# Designing a nanobody against a Catenovulum histidine kinase

Target sequence, possibly a single domain of the kinase: MVIDKADALERLAGNEQLFVMLVNKFTDQYKNSTQEVANLVSSGQLKDAAVLVHSIKGAAGNLSMIELYNHAKALEAELRAENTAVDSMLTDFSQALQAVIDETSSW

Starting nanobody, numbered sequentially along the chain: EVQLQASGGGFVQPGGSLRLSCAASGYTFNFYYMGWFRQAPGKEREFVSAISLDDDGYTYYADSVKGRFTISRDNSKNTVYLQMNSLRAEDTATYYCAPAFYIGGTIIAISYDYWGQGTQVTVSS

Predicted starting complex, target first:
Amino acid sequence: MVIDKADALERLAGNEQLFVMLVNKFTDQYKNSTQEVANLVSSGQLKDAAVLVHSIKGAAGNLSMIELYNHAKALEAELRAENTAVDSMLTDFSQALQAVIDETSSW
Amino acid sequence: EVQLQASGGGFVQPGGSLRLSCAASGYTFNFYYMGWFRQAPGKEREFVSAISLDDDGYTYYADSVKGRFTISRDNSKNTVYLQMNSLRAEDTATYYCAPAFYIGGTIIAISYDYWGQGTQVTVSS
Repeated sequence: MVIDKADALERLAGNEQLFVMLVNKFTDQYKNSTQEVANLVSSGQLKDAAVLVHSIKGAAGNLSMIELYNHAKALEAELRAENTAVDSMLTDFSQALQAVIDETSSW
Repeated sequence: EVQLQASGGGFVQPGGSLRLSCAASGYTFNFYYMGWFRQAPGKEREFVSAISLDDDGYTYYADSVKGRFTISRDNSKNTVYLQMNSLRAEDTATYYCAPAFYIGGTIIAISYDYWGQGTQVTVSS
């Protein structure tokens, strides 16, 4: 499930307009984040990459973007451990982020 | 349905300490960030501190409280704490806890429905 709307609405006291607004704010903010993370990793800026992924993880968790949250959590952990062998995790993260963007594009 | 109640406020002299608690009623934490906010009479509500509720426990502080306040959590008790040291007169406010979003480097409170009555902190000599 790309996004669990019912779970997210429970956190937002049923406010669907706020949920849609927050989802749109999320996609506007992070739509290019896969490329930004990849650039930071390739330039050795692993702490900066981890900070960006952390931001996405937290927002994804609150908006019930479950797969994106899990992939972001795994990727963040490796970046904070200063591991550079993260290509498959970057791919998984990128696909999950794009799935959110695609799912919500008509919202 | 979920109510978050801040407690532990009181009257304290400048330089003193207080420890605030934020307890969720009704069920376990399912939010990924919790924040402390405060509002003095006639002022806008302002961010104080936030903590990530997942495994990493990331903390955030407003510049005005860095080094003096420490946020912490006990997920087994569904409780978030704010340890306030070296209190100043400008810390006088009603303090609230609320679920929060961290988007683009900014902490945004989710909803007034979770904020409860707050707890009064008064710092005066």

All structures and outcomes here are computational predictions from scoring modelled interfaces, not measurements.

## Design 1: F101I + T106D

Both replacements fall in CDR3. The starting nanobody has no reliable docked position, so the old residues have no assignable partners.

The design is superior by the score and becomes the baseline. I101 rests against target L22, A59, N62 and L63, while D106 forms a salt bridge with target K25. A hydrophobic anchor beside a charge pair plausibly settles the loop, though their contributions cannot be separated.

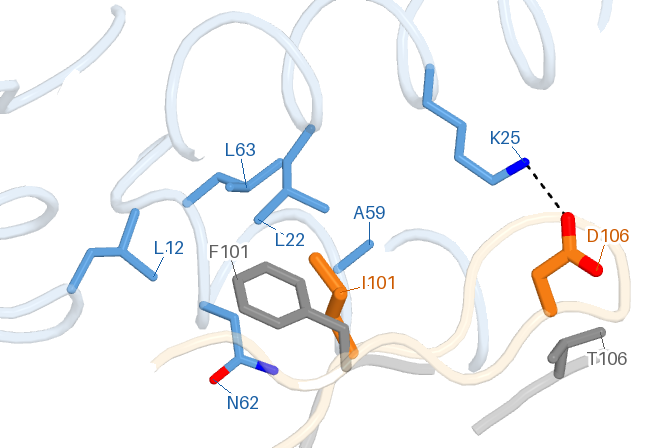
F101I + T106D near target L22, K25, N62 and L63, with old side chains in gray, new ones in orange and target residues in blue. Only one of the repeated predictions is pictured each time, with dashes for its possible hydrogen bonds; a bond that most other predictions lack is treated as absent in the text.

## Design 2: F31W + Y33F + Y102M + G104K

In CDR1, F31 and Y33 graze target N62, and Y33 also brushes H54. In CDR3, Y102 lies against target S55, and the G104 backbone hydrogen-bonds to target Y30.

Predicted binding is essentially unchanged, so the baseline stays. W31 meets target R11 and K104 pairs with target E36, but F33 and M102 make only glancing contact. Gains and losses may cancel.

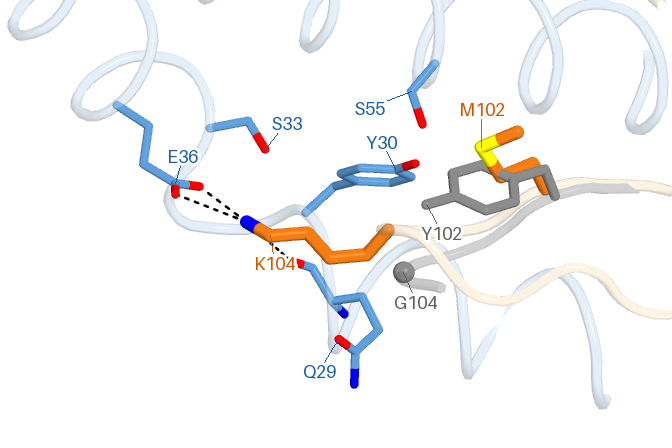
G104K and Y102M near target Q29, Y30, E36 and S55.

## Design 3: D54Y + D56N

In CDR2, D54 pairs with target K57 and D56 hydrogen-bonds to target H54. Both lie near the target's like-charged E76.

The score is about level, and the baseline stands. Y54 leans on target H54, and N56 hydrogen-bonds to target R80. Relief from repulsion perhaps offsets the lost salt bridge.

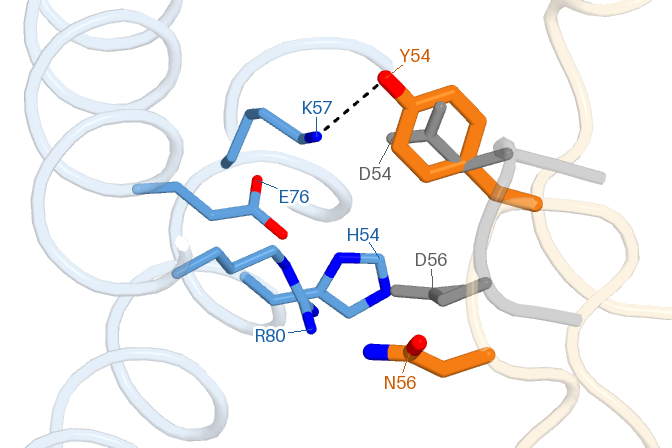
D54Y + D56N near target H54, K57, E76 and R80.

## Design 4: Y32H + I101Y + I103L + A109T

Y32 in CDR1 covers target G58. In CDR3, I101 occupies the target patch around L22 and L63, I103 touches target L22 and K25, and A109 has no lasting partner.

These replacements are predicted to weaken binding and are dropped. No dependable pose remains. Tyrosine may be too bulky at 101, but any of the four could contribute.

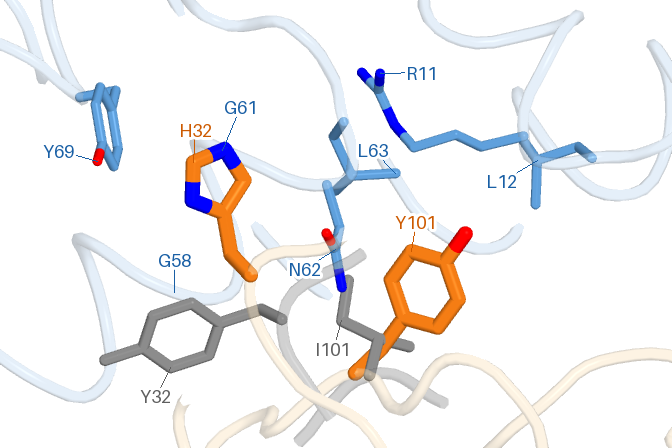
Y32H and I101Y near target G58, G61, N62 and L63.

## Design 5: N30R + Y32Q + I108T

In CDR1, N30 skims target R11 and N62, and Y32 sits on target G58. I108 in CDR3 contacts target K25.

Binding is predicted to strengthen, making this the baseline. R30 forms salt bridges with target D7 and E10, and its backbone bonds to the like-charged R11. Q32 spreads across target G58, G61 and N62, with a backbone hydrogen bond to N62. These CDR1 gains probably outweigh the contact lost at T108.

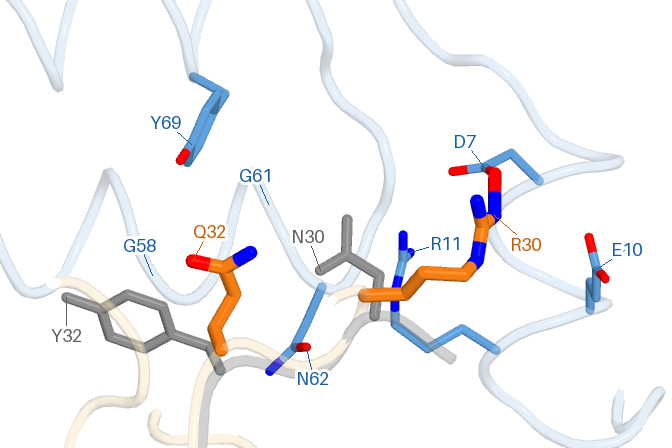
N30R and Y32Q near target D7, E10, R11, G58 and N62.

## Design 6: Y102S + D106Y

Within CDR3, Y102 contacts target S55, and D106 pairs with target K25.

The result is inferior by the score and is set aside. S102 hardly reaches the target, and Y106 touches target K25 without complementing its charge. The missing salt bridge is a likely cost.

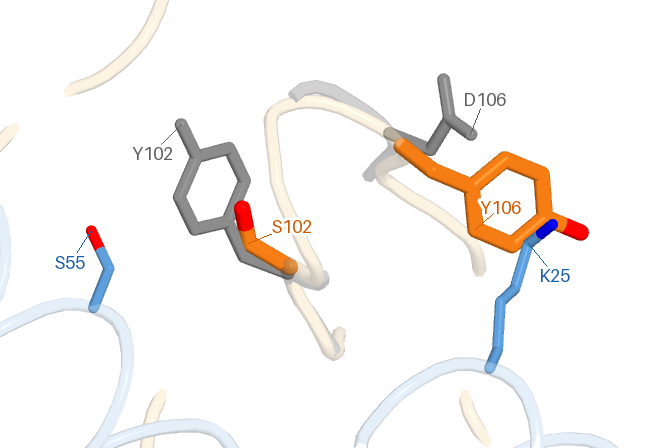
Y102S + D106Y near target K25 and S55.

## Design 7: F31L + D56R + I110W

F31 in CDR1 now lies against target R11. D56 in CDR2 engages target H54, K57 and R80, and I110 in CDR3 touches target L12.

Weaker binding is predicted, so the baseline holds. W110 reaches more of the target, including L22 and L63, but L31 leaves target R11 and R56 puts a positive charge beside target R80. R30 also loses its bridge to target E10. The extra packing apparently cannot repay these costs.

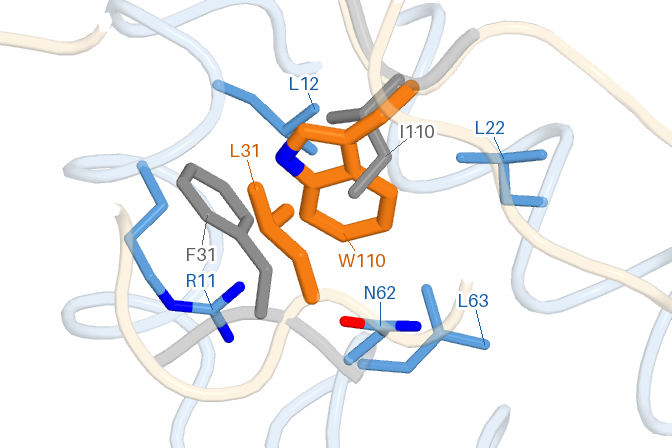
F31L and I110W near target R11, L12, L22 and L63.

## Design 8: R30L + Y33K + D54G + Y114G

R30 pairs with target D7 and E10, and D54 with target K57. Y33 hydrogen-bonds to target H54, and Y114 in CDR3 to the target's R11 backbone.

This design is far inferior by the score and is discarded. It has no reliable pose, probably because polar anchors disappear from all three loops at once.

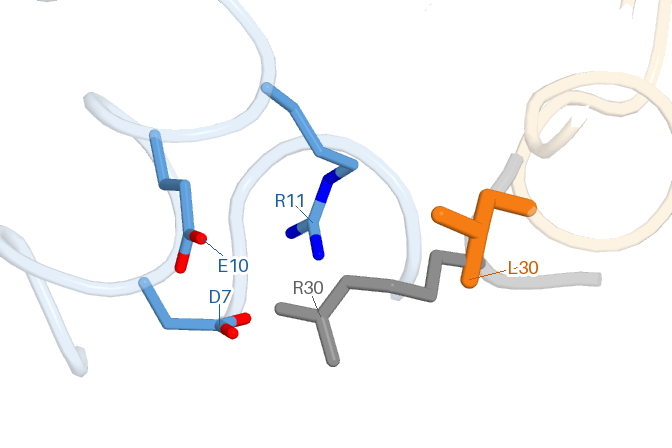
R30L near target D7, E10 and R11.

## Design 9: Y102I

The only replacement is in CDR3, where Y102 rests on target S55.

It is predicted to strengthen binding greatly and joins the baseline. I102 merely brushes target S55 and A59, so its own contacts do not explain the gain. Elsewhere, Y33 settles against target H54 and D54 gains a bridge to target K73, while I101 and I110 lose some packing. A smaller, β-branched side chain may let the loops seat differently.

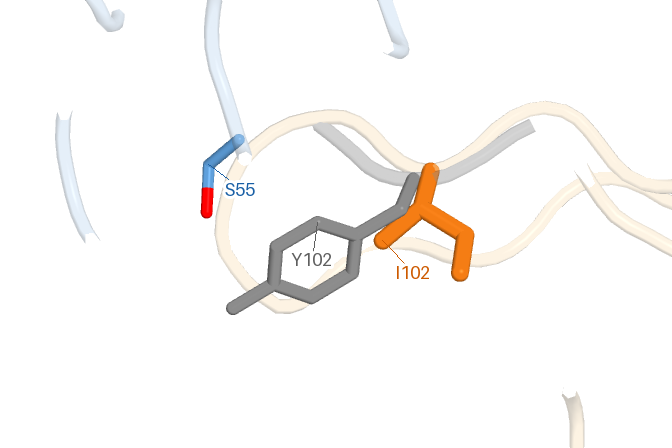
Y102I beside target S55.

## Design 10: Y58F + G104H

Y58 in CDR2 lies on target V51 and H54. G104 bonds through its backbone to target Y30.

By the score this pair is inferior, and neither replacement is kept. F58 preserves the packing and H104 adds a hydrogen bond to target Q29, so local contacts offer little explanation. The cost may lie in CDR2, where D54 loses target K73 and D56 stops packing against target E76 and R80.

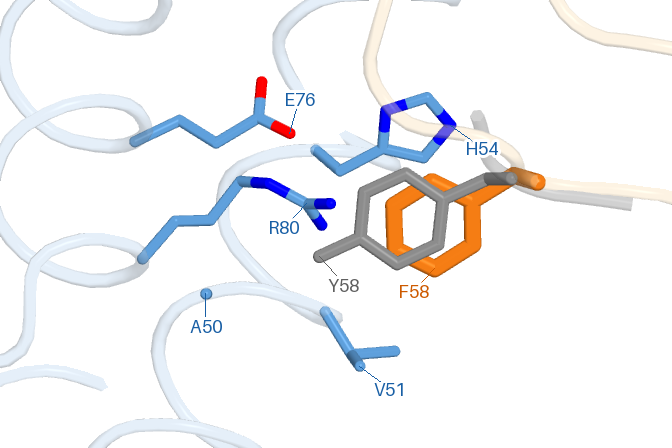
Y58F near target V51, H54, E76 and R80.

## Design 11: F29Q + Q32L + D54E + Y58H

F29 in CDR1 has no stable partner, while Q32 spans target G58, G61 and N62. D54 bridges to target K57 and K73, and Y58 covers target V51 and H54.

Predicted binding weakens sharply, leaving the baseline in place. L32 gives up target G58 and the bond to N62, E54 loses target K73, and H58 loses target V51. These losses probably add up. Binder Q29 still has no partner, though replacing phenylalanine could disturb the loop internally.

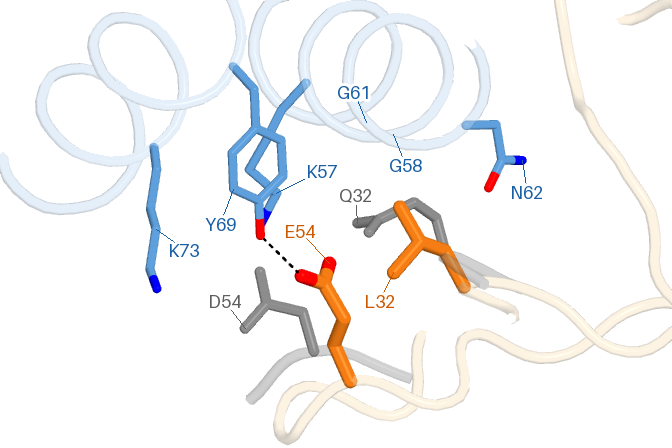
Q32L and D54E near target K57, G58, N62 and K73.

## Design 12: G57S + A109V + I110M + Y112D

G57 in CDR2 and A109 in CDR3 have no consistent target contacts. I110 now just grazes target R11, and Y112 lies on target L12 and A13, bonding to the L12 backbone.

The combination is superior by the score, and all four replacements enter the baseline. M110 fits against target R11, L12 and N62, while S57, V109 and D112 lack steady partners. I101 regains target L22 and L63, and D56 bridges to target R80. Methionine's flexibility may help, but its effect is not isolated.

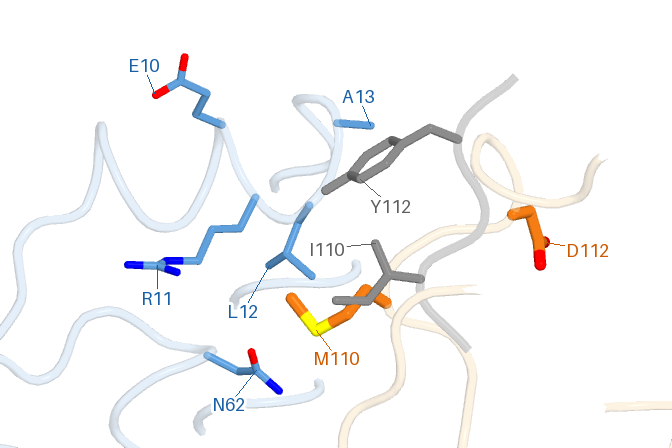
I110M and Y112D near target R11, L12, A13 and N62.

## Design 13: F31S + Y58N + M110W

F31 and M110 both contact target R11, with M110 also reaching L12 and N62. Y58 covers target V51 and H54 and hydrogen-bonds to R80.

Much weaker binding is predicted, and the design is dropped. S31 scarcely touches the target, and N58 retains only target H54. W110 again reaches widely, but I101 loses target L22, suggesting crowding on top of the loss of two aromatic side chains.

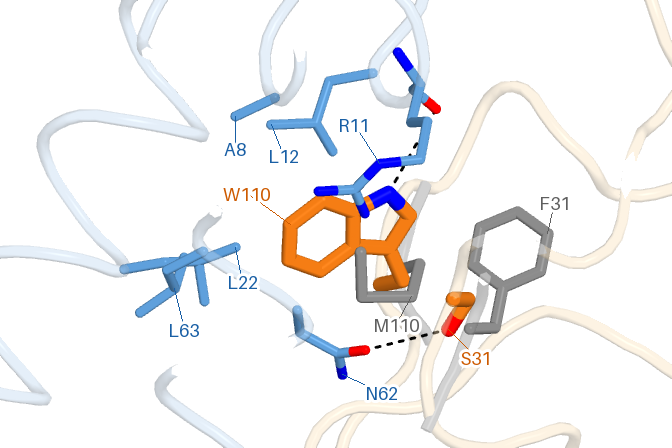
F31S and M110W near target R11, L12, L22 and L63.

## Design 14: R30V + F31N + S52G + I102Y

R30 and F31 engage target D7, E10 and R11 between them. S52 in CDR2 brushes target H54, and I102 skims target Y30, S55 and A59.

The outcome is far inferior by the score, so the baseline remains. N31 hydrogen-bonds to target R11 and Y69, but V30 cannot form salt bridges, and Q32 loses its packing. Undoing the favorable Y102I probably adds to the damage.

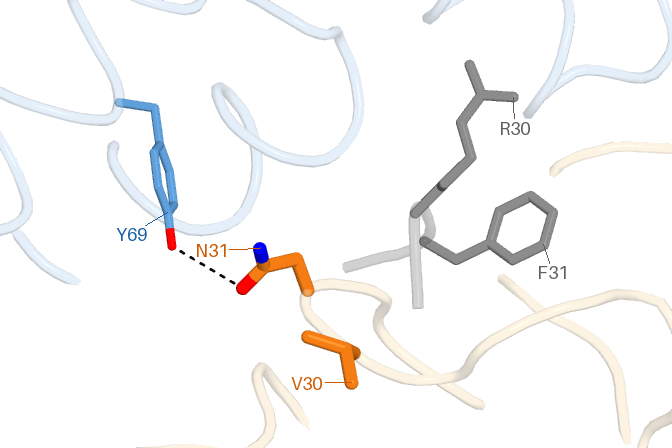
R30V and F31N near target Y69, with the old binder laid onto the new pose.

## Design 15: R30Y + I103Y + G104Y + M110L

R30 pairs with target D7 and E10, and I103 nestles among target L22, K25, F26 and Q29. G104 bonds to target Y30, while M110 contacts target R11, L12 and N62.

The set is predicted to weaken binding severely and is not kept. The model finds no trustworthy pose. Lost charge pairing and two bulky rings in CDR3 are both plausible causes.

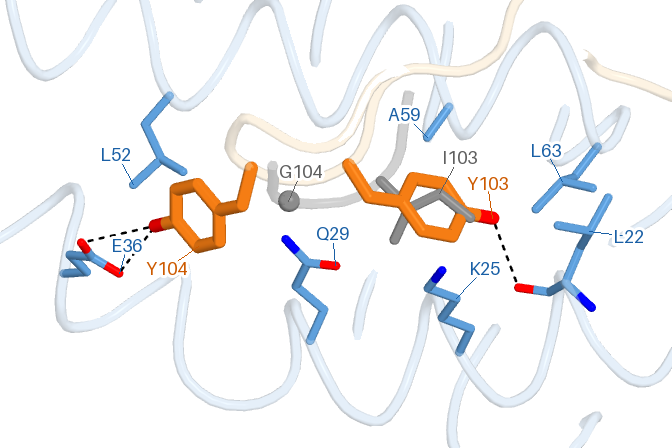
I103Y and G104Y near target L22, K25, Q29 and E36.

## Design 16: F31E

This replacement removes the CDR1 ring that lies against target R11.

On its own it is far inferior by the score, and F31 stays. Despite its opposite charge, E31 only grazes target R11 and N62 and forms no salt bridge. The site seems to prefer an aromatic face against the arginine. That fits tryptophan appearing in a level design, while leucine, serine and asparagine appear in inferior ones.

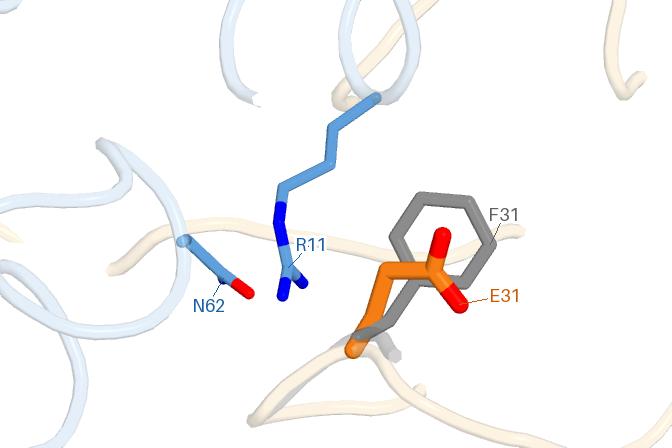
F31E near target R11 and N62.

## Design 17: Y33Q + Y114E

Y33 in CDR1 rests on target G58, and Y114 in CDR3 hydrogen-bonds to the target's R11 backbone.

The prediction is weaker binding, so both tyrosines stay. Q33 bonds to target G58 and N62, but E114 has no steady partner. The nanobody shifts, and R30 loses its bridges to target D7 and E10. The tyrosines may help hold the orientation those bridges need.

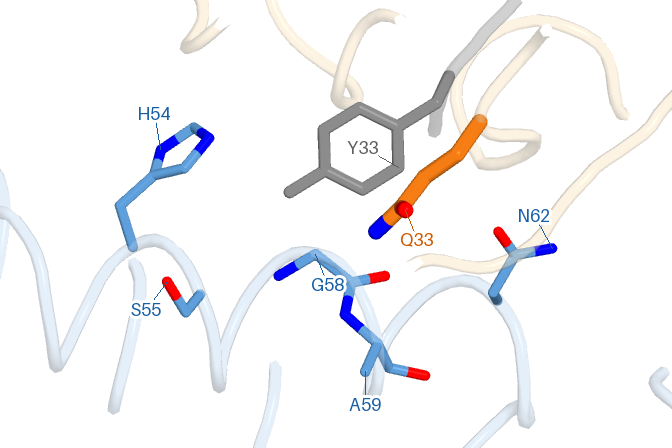
Y33Q near target H54, G58 and N62.

## Design 18: D54Y + S111V

D54 in CDR2 pairs with target K57. S111 in CDR3 lightly touches target L12, A13 and L18.

This design is inferior by the score and is not adopted. V111 gains packing on target L12, but Y54 finds no lasting partner and I103 loses target L22. The lost salt bridge may matter more than in design 3, where D56N accompanied D54Y.

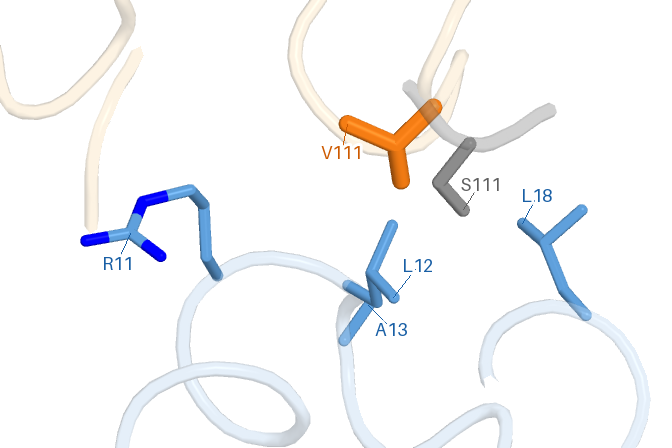
S111V near target R11, L12, A13 and L18.

## The best design

Design 12 is the best overall. It has a confidently modelled interface and is far superior to the start by the score. It carries N30R + Y32Q + G57S + F101I + Y102I + T106D + I108T + A109V + I110M + Y112D.

Final sequence: EVQLQASGGGFVQPGGSLRLSCAASGYTFRFQYMGWFRQAPGKEREFVSAISLDDDSYTYYADSVKGRFTISRDNSKNTVYLQMNSLRAEDTATYYCAPAIIIGGDITVMSDDYWGQGTQVTVSS

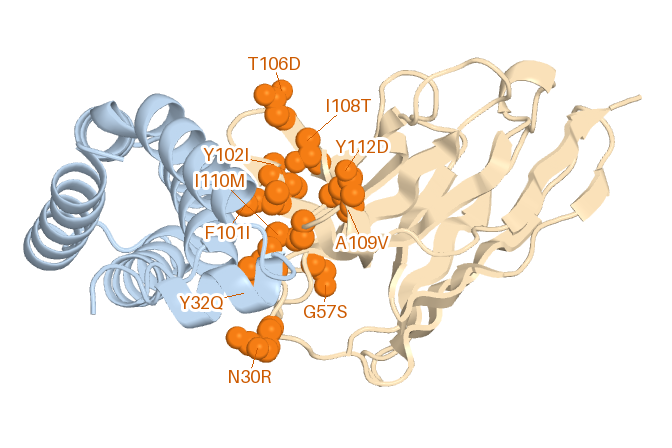
The final complex, with the target in pale blue, the binder in pale orange and side chains that differ from the start as orange spheres.

## What the target wants

The predictions favor moderately sized hydrophobic side chains in CDR3: I101 against target L22 and L63, I103 against L22 and F26, and M110 against R11 and L12. Around them, they favor complementary charges, with R30 facing target D7 and E10, D54 facing K57, D56 facing R80 and D106 facing K25.

Aromatic residues are favored at binder 31 against target R11, at 33 over G58, at 58 over V51 and H54, and at 114 beside the R11 backbone. Q32 suits the target surface formed by G58, G61 and N62. Only two preferences rest on single replacements: isoleucine over tyrosine at 102, and phenylalanine over glutamate at 31.

Designs tend to fare worse when they lose these charge pairs, remove the ring at 31, place a positive charge at 56, or put large rings at 101, 103, 104 or 110. Extra contacts from a bigger side chain are not enough to predict stronger binding, especially when neighboring anchors lose theirs.